The target is a putative AraC family transcriptional regulator from Mycobacteriales, possibly one domain of the full protein.

Target sequence: MGISSFHKQFRAVTAMSPIQYQKRIRLQEARLQLFKRPHDIAAVSHSVGYSSASQFSREYRREFGVAPSADALRMRQEGQATA

Starting antibody Fv, with VH and VL each numbered sequentially from its first residue: VH: QVQLQQSDAELVKPGASVKISCKASGYLVYLIGLHWVKQKPEQGLEWIGYIKLKNGKKKYNEKFKGKATLTADKSSSTAYMQLNSLTSEDSAVYFCKMLPYDYWGQGTTLTVSS VL: DIVMTQSQKFMSTSLGNRVSVTCKASQNIGTRLAWFQQKPGQSPKTLIYSASVRASGVPDRFTGSGSGTDFTLTINNVQSEDLAEYFCQQARRAPLTFGGGTKLEIK

A model of the two together, with the target as the first chain:
């Protein structure tokens, strides 16, 4: 099976390319890590493979519709409100 | 890709109990919490409580202690709310809500009919 | 409990107008306030959190302002799809109480 046929089959099942799928998994893992460590955005971005904070923020915002810093603030505030 | 799917509408008699489910789809087993909200027709919204899927930690609005019991099944990514000793005052739409994604379930209509 | 009051239950306006929905907290909640939109037969949708931060996909014409006890949701250039009920909710302390709602009608 050629690379083109694999990508077509992968997209038919997942509705995205393999590279897009890998990015989504990485960003979902980053968001989960941010829930655990909402004060530690830089460490979270590094732990999932980003070397550029600006690239992380752009891709995170594109995926989740909110900047990592704003998301982390909300996570901290909810923890306080329900503590 | 993130969805909260609630169980179907229920029609029940006074005095019965009901268990409403809220299933999180995808990779979201690790989310901080699911909140439950009650809405009666032409009434406001009331916060019932929350539960964390990961560890079962929960907190209730005092108004709903004894009425509602929140549980979670981590392996199925599902939260449950049991409502006991049902009366007509419990007839409402019940929503589950997830943070930080700002997702709401579709709502579960409960009708308690004498 | 922190009581959230929306003094206007109903508001009417025309397309293109600016409308302000108000919400008052019984105690200082800082900026820990969210605004929700609910259209008939639908689940609520988050518009604003932390008093002024727009949620994903919310148009720029929705703005939130205020801190402490007095909060405002402003809708500029009202569109027909803005026909809905609007609720505030405090996120300062459990129970996380809601305002009574303001129903926006478009003439």
């Amino acid at each position: 099976m050629g690379i083109s046929s694999f990508h077509k089959q992968f997209r038919a099942v997942t509705a995205m390319s393999p590279i897009q799928y890998q990015k989504r998994i990485r960003l979902q893992e980053a968001r989960l890590q941010l829930f655990k460590r909402p004060h530690d955005i830089a460490a979270v971005s590094h732990s999932v493979g980003y070397s550029s904070a600006s690239q992380f923020s752009r891709e995170y915002r594109r995926e989740f519709g909110v900047a990592p810093s704003a998301d982390a603030l909300r996570m901290r505030q909810e923890g306080q409100a329900t503590a | 890709q993130v969805q909260l799917q609630q169980s179907d509408a229920e029609l029940v008699k006074p005095g019965a109990s009901v268990k409403i489910s809220c299933k999180a789809s995808g990779y979201l087993v690790y989310l901080i919490g699911l909140h439950w909200v009650k809405q009666k027709p032409e009434q406001g919204l009331e916060w019932i409580g929350y539960i964390k899927l990961k560890n079962g930690k929960k907190k209730y609005n005092e108004k709903f202690k004894g009425k509602a019991t929140l549980t979670a099944d981590k392996s199925s990514s599902t939260a449950y709310m049991q409502l006991n000793s049902l009366t007509s005052e419990d007839s409402a739409v019940y929503f589950c809500k997830m943070l930080p994604y700002d997702y709401w379930g579709q709502g579960t209509t409960l009708t308690v009919s004498s | 409990d922190i009581v959230m009051t929306q003094s206007q239950k109903f508001m009417s306006t025309s397309l293109g107008n600016r409308v302000s929905v108000t919400c008052k907290a019984s105690q200082n909640i800082g900026t820990r306030l969210a605004w929700f939109q609910q259209k008939p037969g639908q689940s609520p949708k988050t518009l604003i959190y932390s008093a002024s931060v727009r949620a994903s996909g919310v148009p720029d014409r929705f703005t939130g302002s205020g801190s402490g006890t007095d909060f405002t949701l402003t809708i500029n250039n009202v569109q027909s799809e803005d026909l809905a009920e609007y609720f505030c909710q405090q996120a300062r302390r459990a129970p996380l109480t809601f305002g009574g709602g303001t129903k926006l009608e478009i003439k």

Every structure and every binding outcome described here is computed, and none has been measured.

The first step makes two changes, VH Tyr101→Phe / VL Ala91→Ile. In the starting design, VH Tyr101 packs against the target's Arg31, while VL Ala91 only grazes target residues Gln77 and Ala81. The result is a far better predicted binder, and it becomes the running best. Phe101 now lies against Phe35 and Met75 as well as Arg31, and VH Tyr27 gains a hydrogen bond to Arg31. Ile91 still makes only slight contact. A plausible reason is that losing the hydroxyl suits a ring surrounded by nonpolar neighbors, though the two changes are not separated.

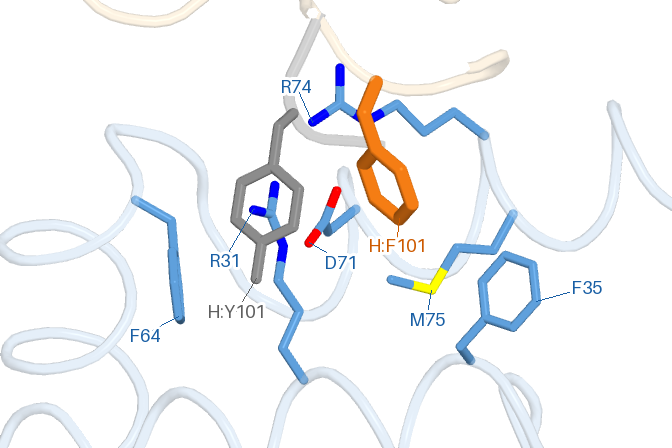
Close-up of VH Tyr101→Phe, with the old side chain in gray, the new one in orange and target residues Arg31, Phe35, Phe64, Asp71, Arg74 and Met75 in blue. Here and below, any dashes link polar atoms that lie close in one sampled model; some don't hold up in repeat predictions, and the text doesn't count them.

The next step tries VH Lys59→Arg / VL Tyr49→Lys. The Lys59 side chain hydrogen-bonds to the backbone of the target's Ala83, and Tyr49 packs on the target's Arg74. This is a far poorer predicted binder, so the running best stays. The model does not settle on a reliable placement for the pair, which leaves no new contacts to read. One likely contributor is Lys49, which would bring a positive charge toward Arg74, itself positive.

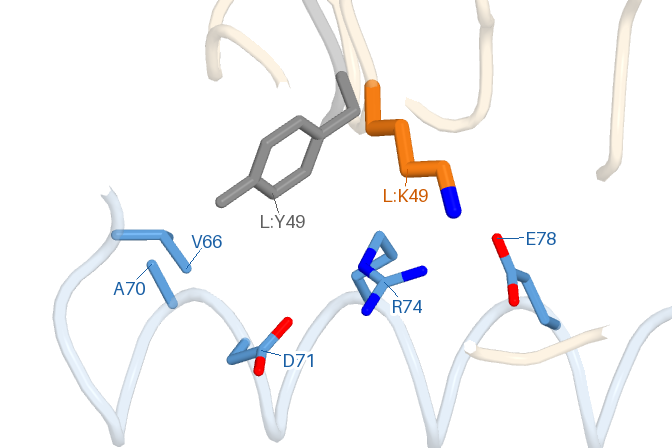
Close-up of VL Tyr49→Lys, with target residues Val66, Ala70, Asp71, Arg74 and Glu78.

Three changes come next: VH Tyr27→Asp / VH Tyr50→Leu / VL Arg32→Lys. Tyr27 packs on the target's Gln28, Arg31 and Leu32 and hydrogen-bonds to Arg31. Tyr50 packs on Thr82 and its side chain hydrogen-bonds to that residue's backbone. VL Arg32 packs on Gln77 and hydrogen-bonds to Gln80. Together they give a poorer predicted binder, and the running best is kept. Asp27 has no lasting contact with the target, Leu50 keeps only the packing on Thr82, and Lys32 keeps Gln77 but loses Gln80. VH Phe101 also comes away from Phe35. With three changes at once, this step alone cannot say which one costs most.

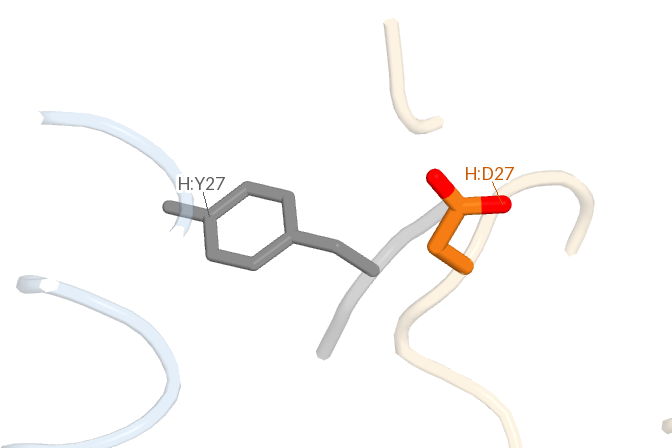
Close-up of VH Tyr27→Asp, with the old binder laid onto the new pose and no target residue near enough to be drawn.

VL Arg32→Lys returns in the following step, now as VL Arg32→Lys / VL Ser56→Ile / VL Ile91→Leu. Arg32 has the contacts just described, Ser56 lightly touches the target's Phe64 and Gly65, and Ile91 lightly touches Gln77, Glu78 and Ala81. The trio is a far poorer predicted binder and is not adopted. Yet Lys32 here keeps both its packing on Gln77 and its hydrogen bond to Gln80, Ile56 packs on Gly65, and Leu91 still touches Gln77 and Ala81 lightly. The contacts do not explain so large a drop.

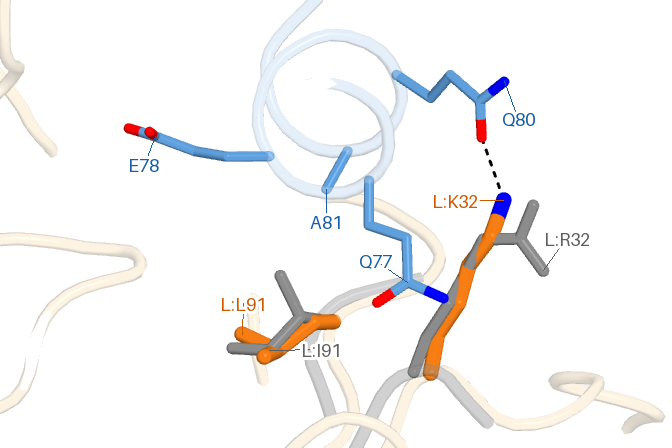
Close-up of VL Arg32→Lys and VL Ile91→Leu, with target residues Gln77, Glu78, Gln80 and Ala81.

Now VH Tyr27→Asp / VH Tyr50→Leu is tried without any change in VL. The old contacts are those of the two tyrosines: Gln28, Arg31 and Leu32 for Tyr27, and Thr82 for Tyr50. The pair comes out level with the running best, which therefore stands. Asp27 only brushes Gln28, and Leu50 packs on Thr82 without the hydrogen bond. Since the same pair with VL Arg32→Lys was poorer, the comparison points to that lysine as the costly addition, although its contacts do not show why.

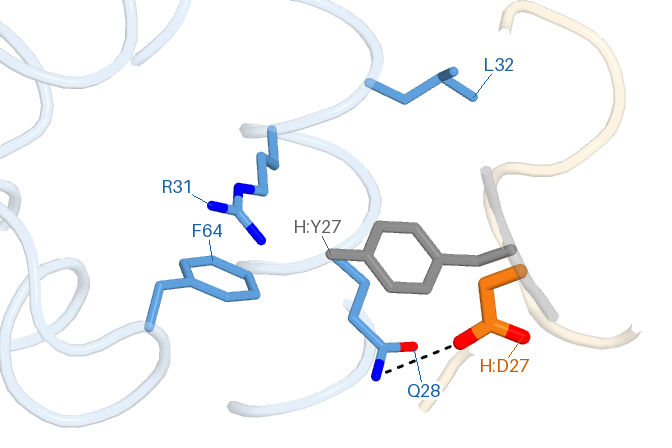
Close-up of VH Tyr27→Asp, with target residues Gln28, Arg31, Leu32 and Phe64.

VH Leu31→Ile / VH Asp102→Glu follows. Leu31 packs on the target's Leu32, Phe35 and Lys36, and Asp102 forms a salt bridge with Arg74. The predicted binding is about the same, and the running best does not change. Ile31 keeps Leu32 and Phe35 but gives up Lys36, while Glu102 holds the salt bridge. Both changes preserve the character of the side chain, nonpolar in one case and negative in the other, which probably explains the small effect.

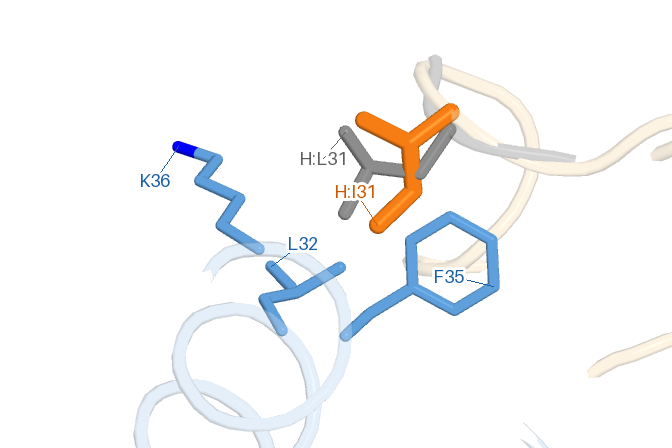
Close-up of VH Leu31→Ile, with target residues Leu32, Phe35 and Lys36.

The step after that is VH Phe101→Trp / VL Ile91→Leu. Phe101 packs on Arg31, Phe35 and Met75, and Ile91 makes its slight contacts with Gln77, Glu78 and Ala81. Again the design is neither better nor poorer, and the running best remains. Trp101 keeps all three packing partners and adds a hydrogen bond to Asp71 and a backbone hydrogen bond to Arg74, while Leu91 packs on Glu78. VH Lys97 also comes near Arg74, and this pairing of like charges may offset some of the gain.

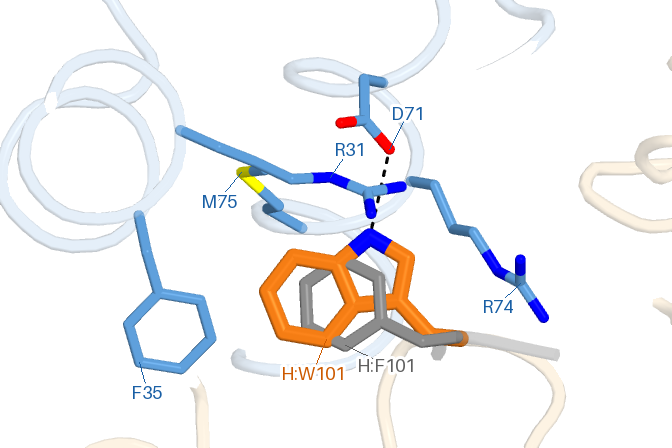
Close-up of VH Phe101→Trp, with target residues Arg31, Phe35, Asp71, Arg74 and Met75.

VH Tyr27→Arg / VL Thr31→Leu comes next. Tyr27 has its contacts with Gln28, Arg31 and Leu32, and VL Thr31 hydrogen-bonds to the target's Gln77. This version is a poorer predicted binder, so it is set aside. Arg27 forms a salt bridge with Glu29 and still packs on Leu32, but it loses Gln28 and Arg31. Leu31 in VL has no steady contact. Its side chain cannot hydrogen-bond to Gln77, which may be part of the cost, though the arginine is not ruled out.

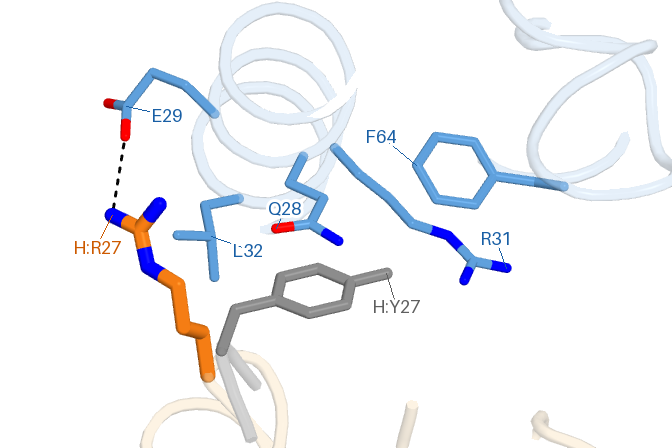
Close-up of VH Tyr27→Arg, with target residues Gln28, Glu29, Arg31, Leu32 and Phe64.

In the next step the changes are VH Leu99→Met / VH Asp102→Leu / VL Arg92→Asn. Leu99 lightly touches Glu78, Asp102 holds its salt bridge with Arg74, and VL Arg92 grazes Ala81. The combination is a poorer predicted binder, and the running best is retained. Met99 packs more fully on Glu78 and Asn92 still grazes Ala81, but Leu102 merely packs on Arg74, and VH Tyr27 loses its contacts with Arg31. Removing the negative charge opposite Arg74 is the likeliest cause, since glutamate at this position kept both the salt bridge and the predicted binding.

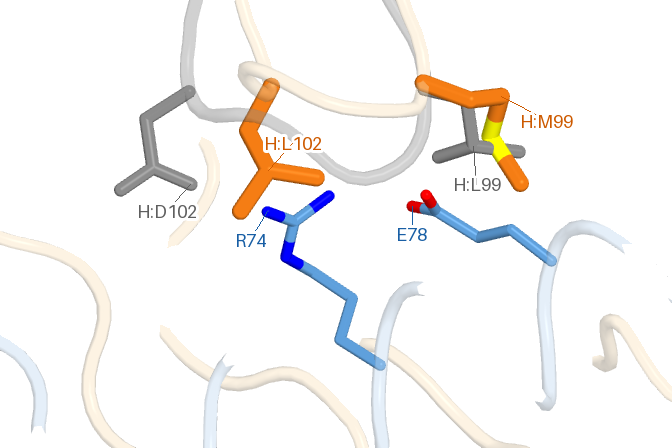
Close-up of VH Leu99→Met and VH Asp102→Leu, with target residues Arg74 and Glu78.

VH Pro100→Ser / VL Ala55→Asp is tried next. Pro100 packs on Arg74, Met75 and Glu78 and makes a backbone hydrogen bond to Arg74, while VL Ala55 has no steady contact. The outcome is on a par with the running best, which is left as it was. Ser100 makes backbone hydrogen bonds to Arg74 and Glu78, its side chain also hydrogen-bonds to Glu78, and Asp55 forms a salt bridge with Arg74. Why these added polar contacts bring no predicted gain is not clear from the structure.

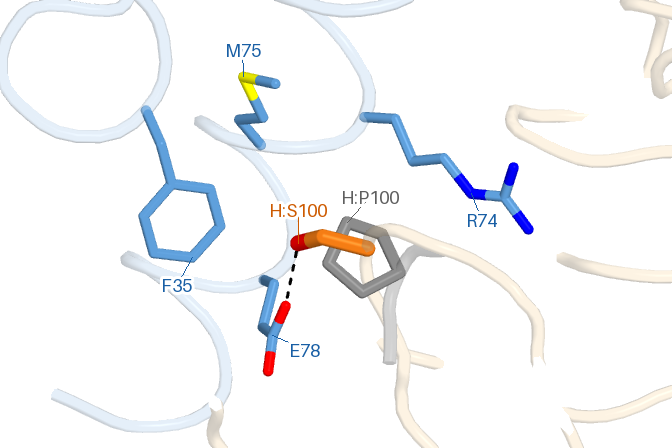
Close-up of VH Pro100→Ser, with target residues Phe35, Arg74, Met75 and Glu78.

Another three changes follow: VH Tyr50→Leu / VH Tyr103→Trp / VL Ser56→Leu. Tyr50 has its packing and hydrogen bond at Thr82, Tyr103 only skims Arg31, and Ser56 lightly touches Phe64 and Gly65. This is a poorer predicted binder, and the running best holds. Leu50 packs on Thr82, Trp103 has no steady contact, and Leu56 packs on Phe64. Tyr27 again loses Arg31. Leu50 was tolerated beside Asp27, so the fault may lie with the other changes or with the combination.

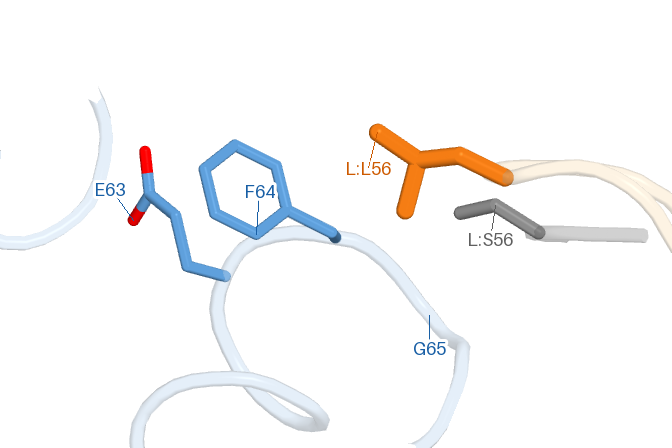
Close-up of VL Ser56→Leu, with target residues Glu63, Phe64 and Gly65.

The step that comes next is VH Lys59→Arg / VH Leu99→Lys / VL Arg32→Tyr. Lys59 hydrogen-bonds to the backbone of Ala83, Leu99 lightly touches Glu78, and Arg32 reaches Gln77 and Gln80. It too is a poorer predicted binder and is not carried forward. Locally the contacts hold: Arg59 keeps its hydrogen bond, Lys99 packs on Glu78, and Tyr32 packs on Gln77 and Gln80 and hydrogen-bonds to Gln80. The visible losses are elsewhere, at VH Tyr27 and Pro100, and no single change can be blamed.

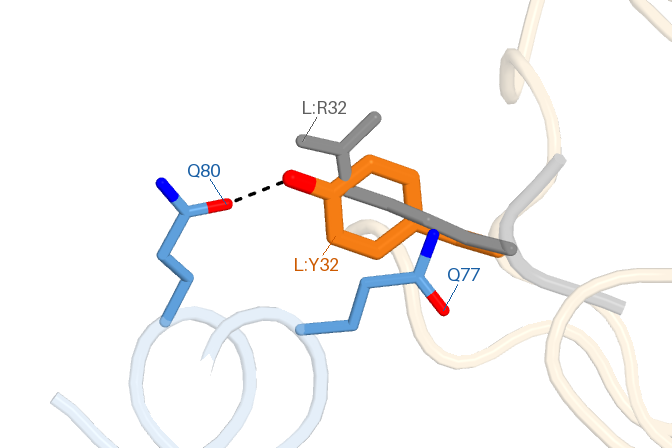
Close-up of VL Arg32→Tyr, with target residues Gln77 and Gln80.

VH Pro100→Ser is then paired with a different VL change, Val53→Ile. Pro100 has the contacts already given, and Val53 lightly touches the target's Ala70. The pair is a better predicted binder and becomes the running best. Ser100 again hydrogen-bonds to Arg74 and Glu78, and Ile53 now packs on Ala70. The larger nonpolar side chain probably helps, but Ser100 may contribute too, as neither change is tested alone.

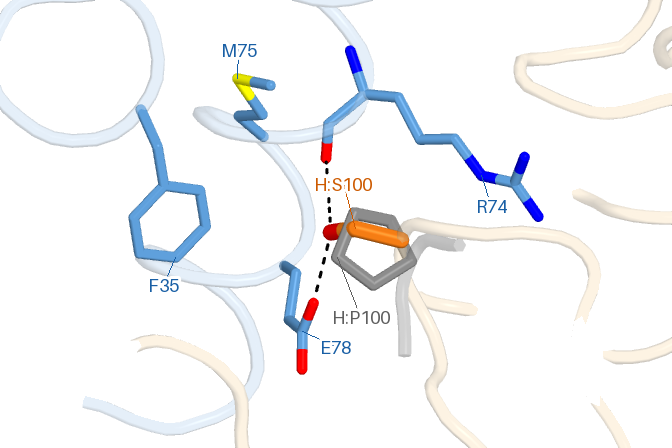
Close-up of VH Pro100→Ser, with target residues Phe35, Arg74, Met75 and Glu78.

From there, the step is VH Leu31→Met / VL Arg32→Asn. Leu31 packs on Leu32, Phe35 and Lys36, and Arg32 packs on Gln77 and hydrogen-bonds to Gln80. The result is a better predicted binder and replaces the running best. Met31 keeps all three partners, and Asn32 gives up Gln80 but both packs on and hydrogen-bonds to Gln77. An uncharged polar side chain may suit glutamine well, though the two changes share the credit.

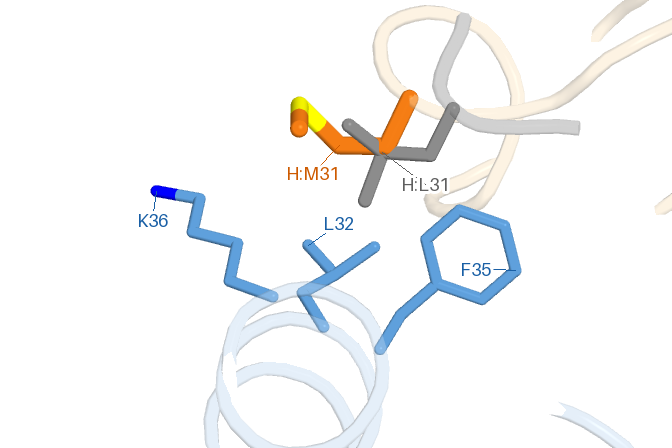
Close-up of VH Leu31→Met, with target residues Leu32, Phe35 and Lys36.

The last step is VH Tyr30→Asn / VL Tyr49→Phe / VL Ala94→Thr. Tyr30 has no steady contact with the target, Tyr49 packs on Val66, Ala70 and Arg74, and Ala94 grazes Ala81. Together they make a better predicted binder, which becomes the running best. Phe49 keeps the same three partners, and the other two positions touch the target no more than before. The contacts barely change, so they do not explain the gain.

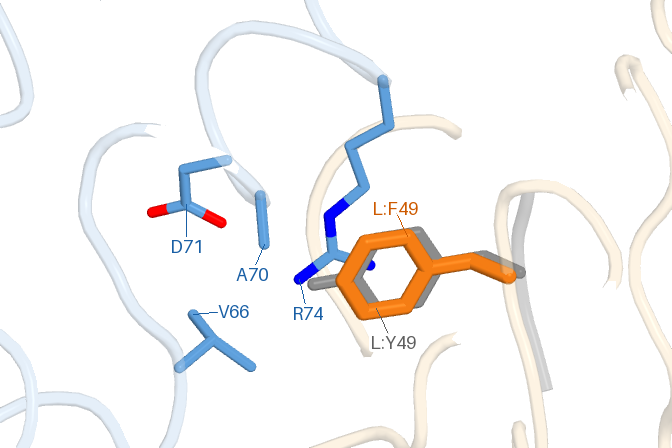
Close-up of VL Tyr49→Phe, with target residues Val66, Ala70, Asp71 and Arg74.

This last design is the best overall, and a far better predicted binder than the starting one.

Final design: VH: QVQLQQSDAELVKPGASVKISCKASGYLVNMIGLHWVKQKPEQGLEWIGYIKLKNGKKKYNEKFKGKATLTADKSSSTAYMQLNSLTSEDSAVYFCKMLSFDYWGQGTTLTVSS VL: DIVMTQSQKFMSTSLGNRVSVTCKASQNIGTNLAWFQQKPGQSPKTLIFSASIRASGVPDRFTGSGSGTDFTLTINNVQSEDLAEYFCQQIRRTPLTFGGGTKLEIK

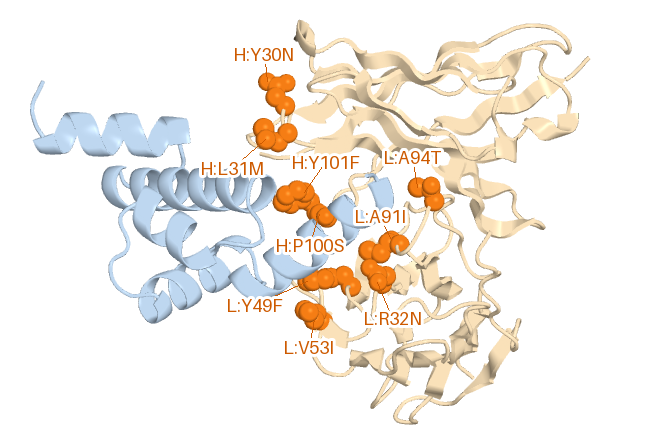
The whole final complex, with the target in pale blue, the binder in pale orange and the side chains that differ from the start as orange spheres.

What the predictions favor is a nonpolar and aromatic VH surface over the target's Arg31, Leu32, Phe35 and Met75. VH 101 carries much of it and appears to want a large aromatic, with Phe and Trp about equal. VH 31 wants a nonpolar side chain: Leu and Ile score alike, and Met appears in a better design. Tyr27 makes many contacts, yet Asp is tolerated there alongside Leu50, while Arg appears only in a poorer design.

Arg74 calls for a negative charge at VH 102, where Asp or Glu serves and Leu probably does not. Lysine at VL 49 is best avoided for the same reason, while an aromatic there can cover Val66, Ala70 and Arg74. Ile at VL 53 adds nonpolar packing on Ala70. Ser at VH 100 offers hydrogen bonds to Arg74 and Glu78, though its benefit depends on its companions or is masked by them.

Around Gln77, small polar side chains look suitable: Thr at VL 31, Asn at VL 32 and Ser at VL 50. Lys at VL 32 is the clearest thing to avoid. At VL 56, beside Phe64 and Gly65, Ser is the safer choice, since Ile and Leu appear only in poorer combinations. Whether any of these designs truly binds is still unknown.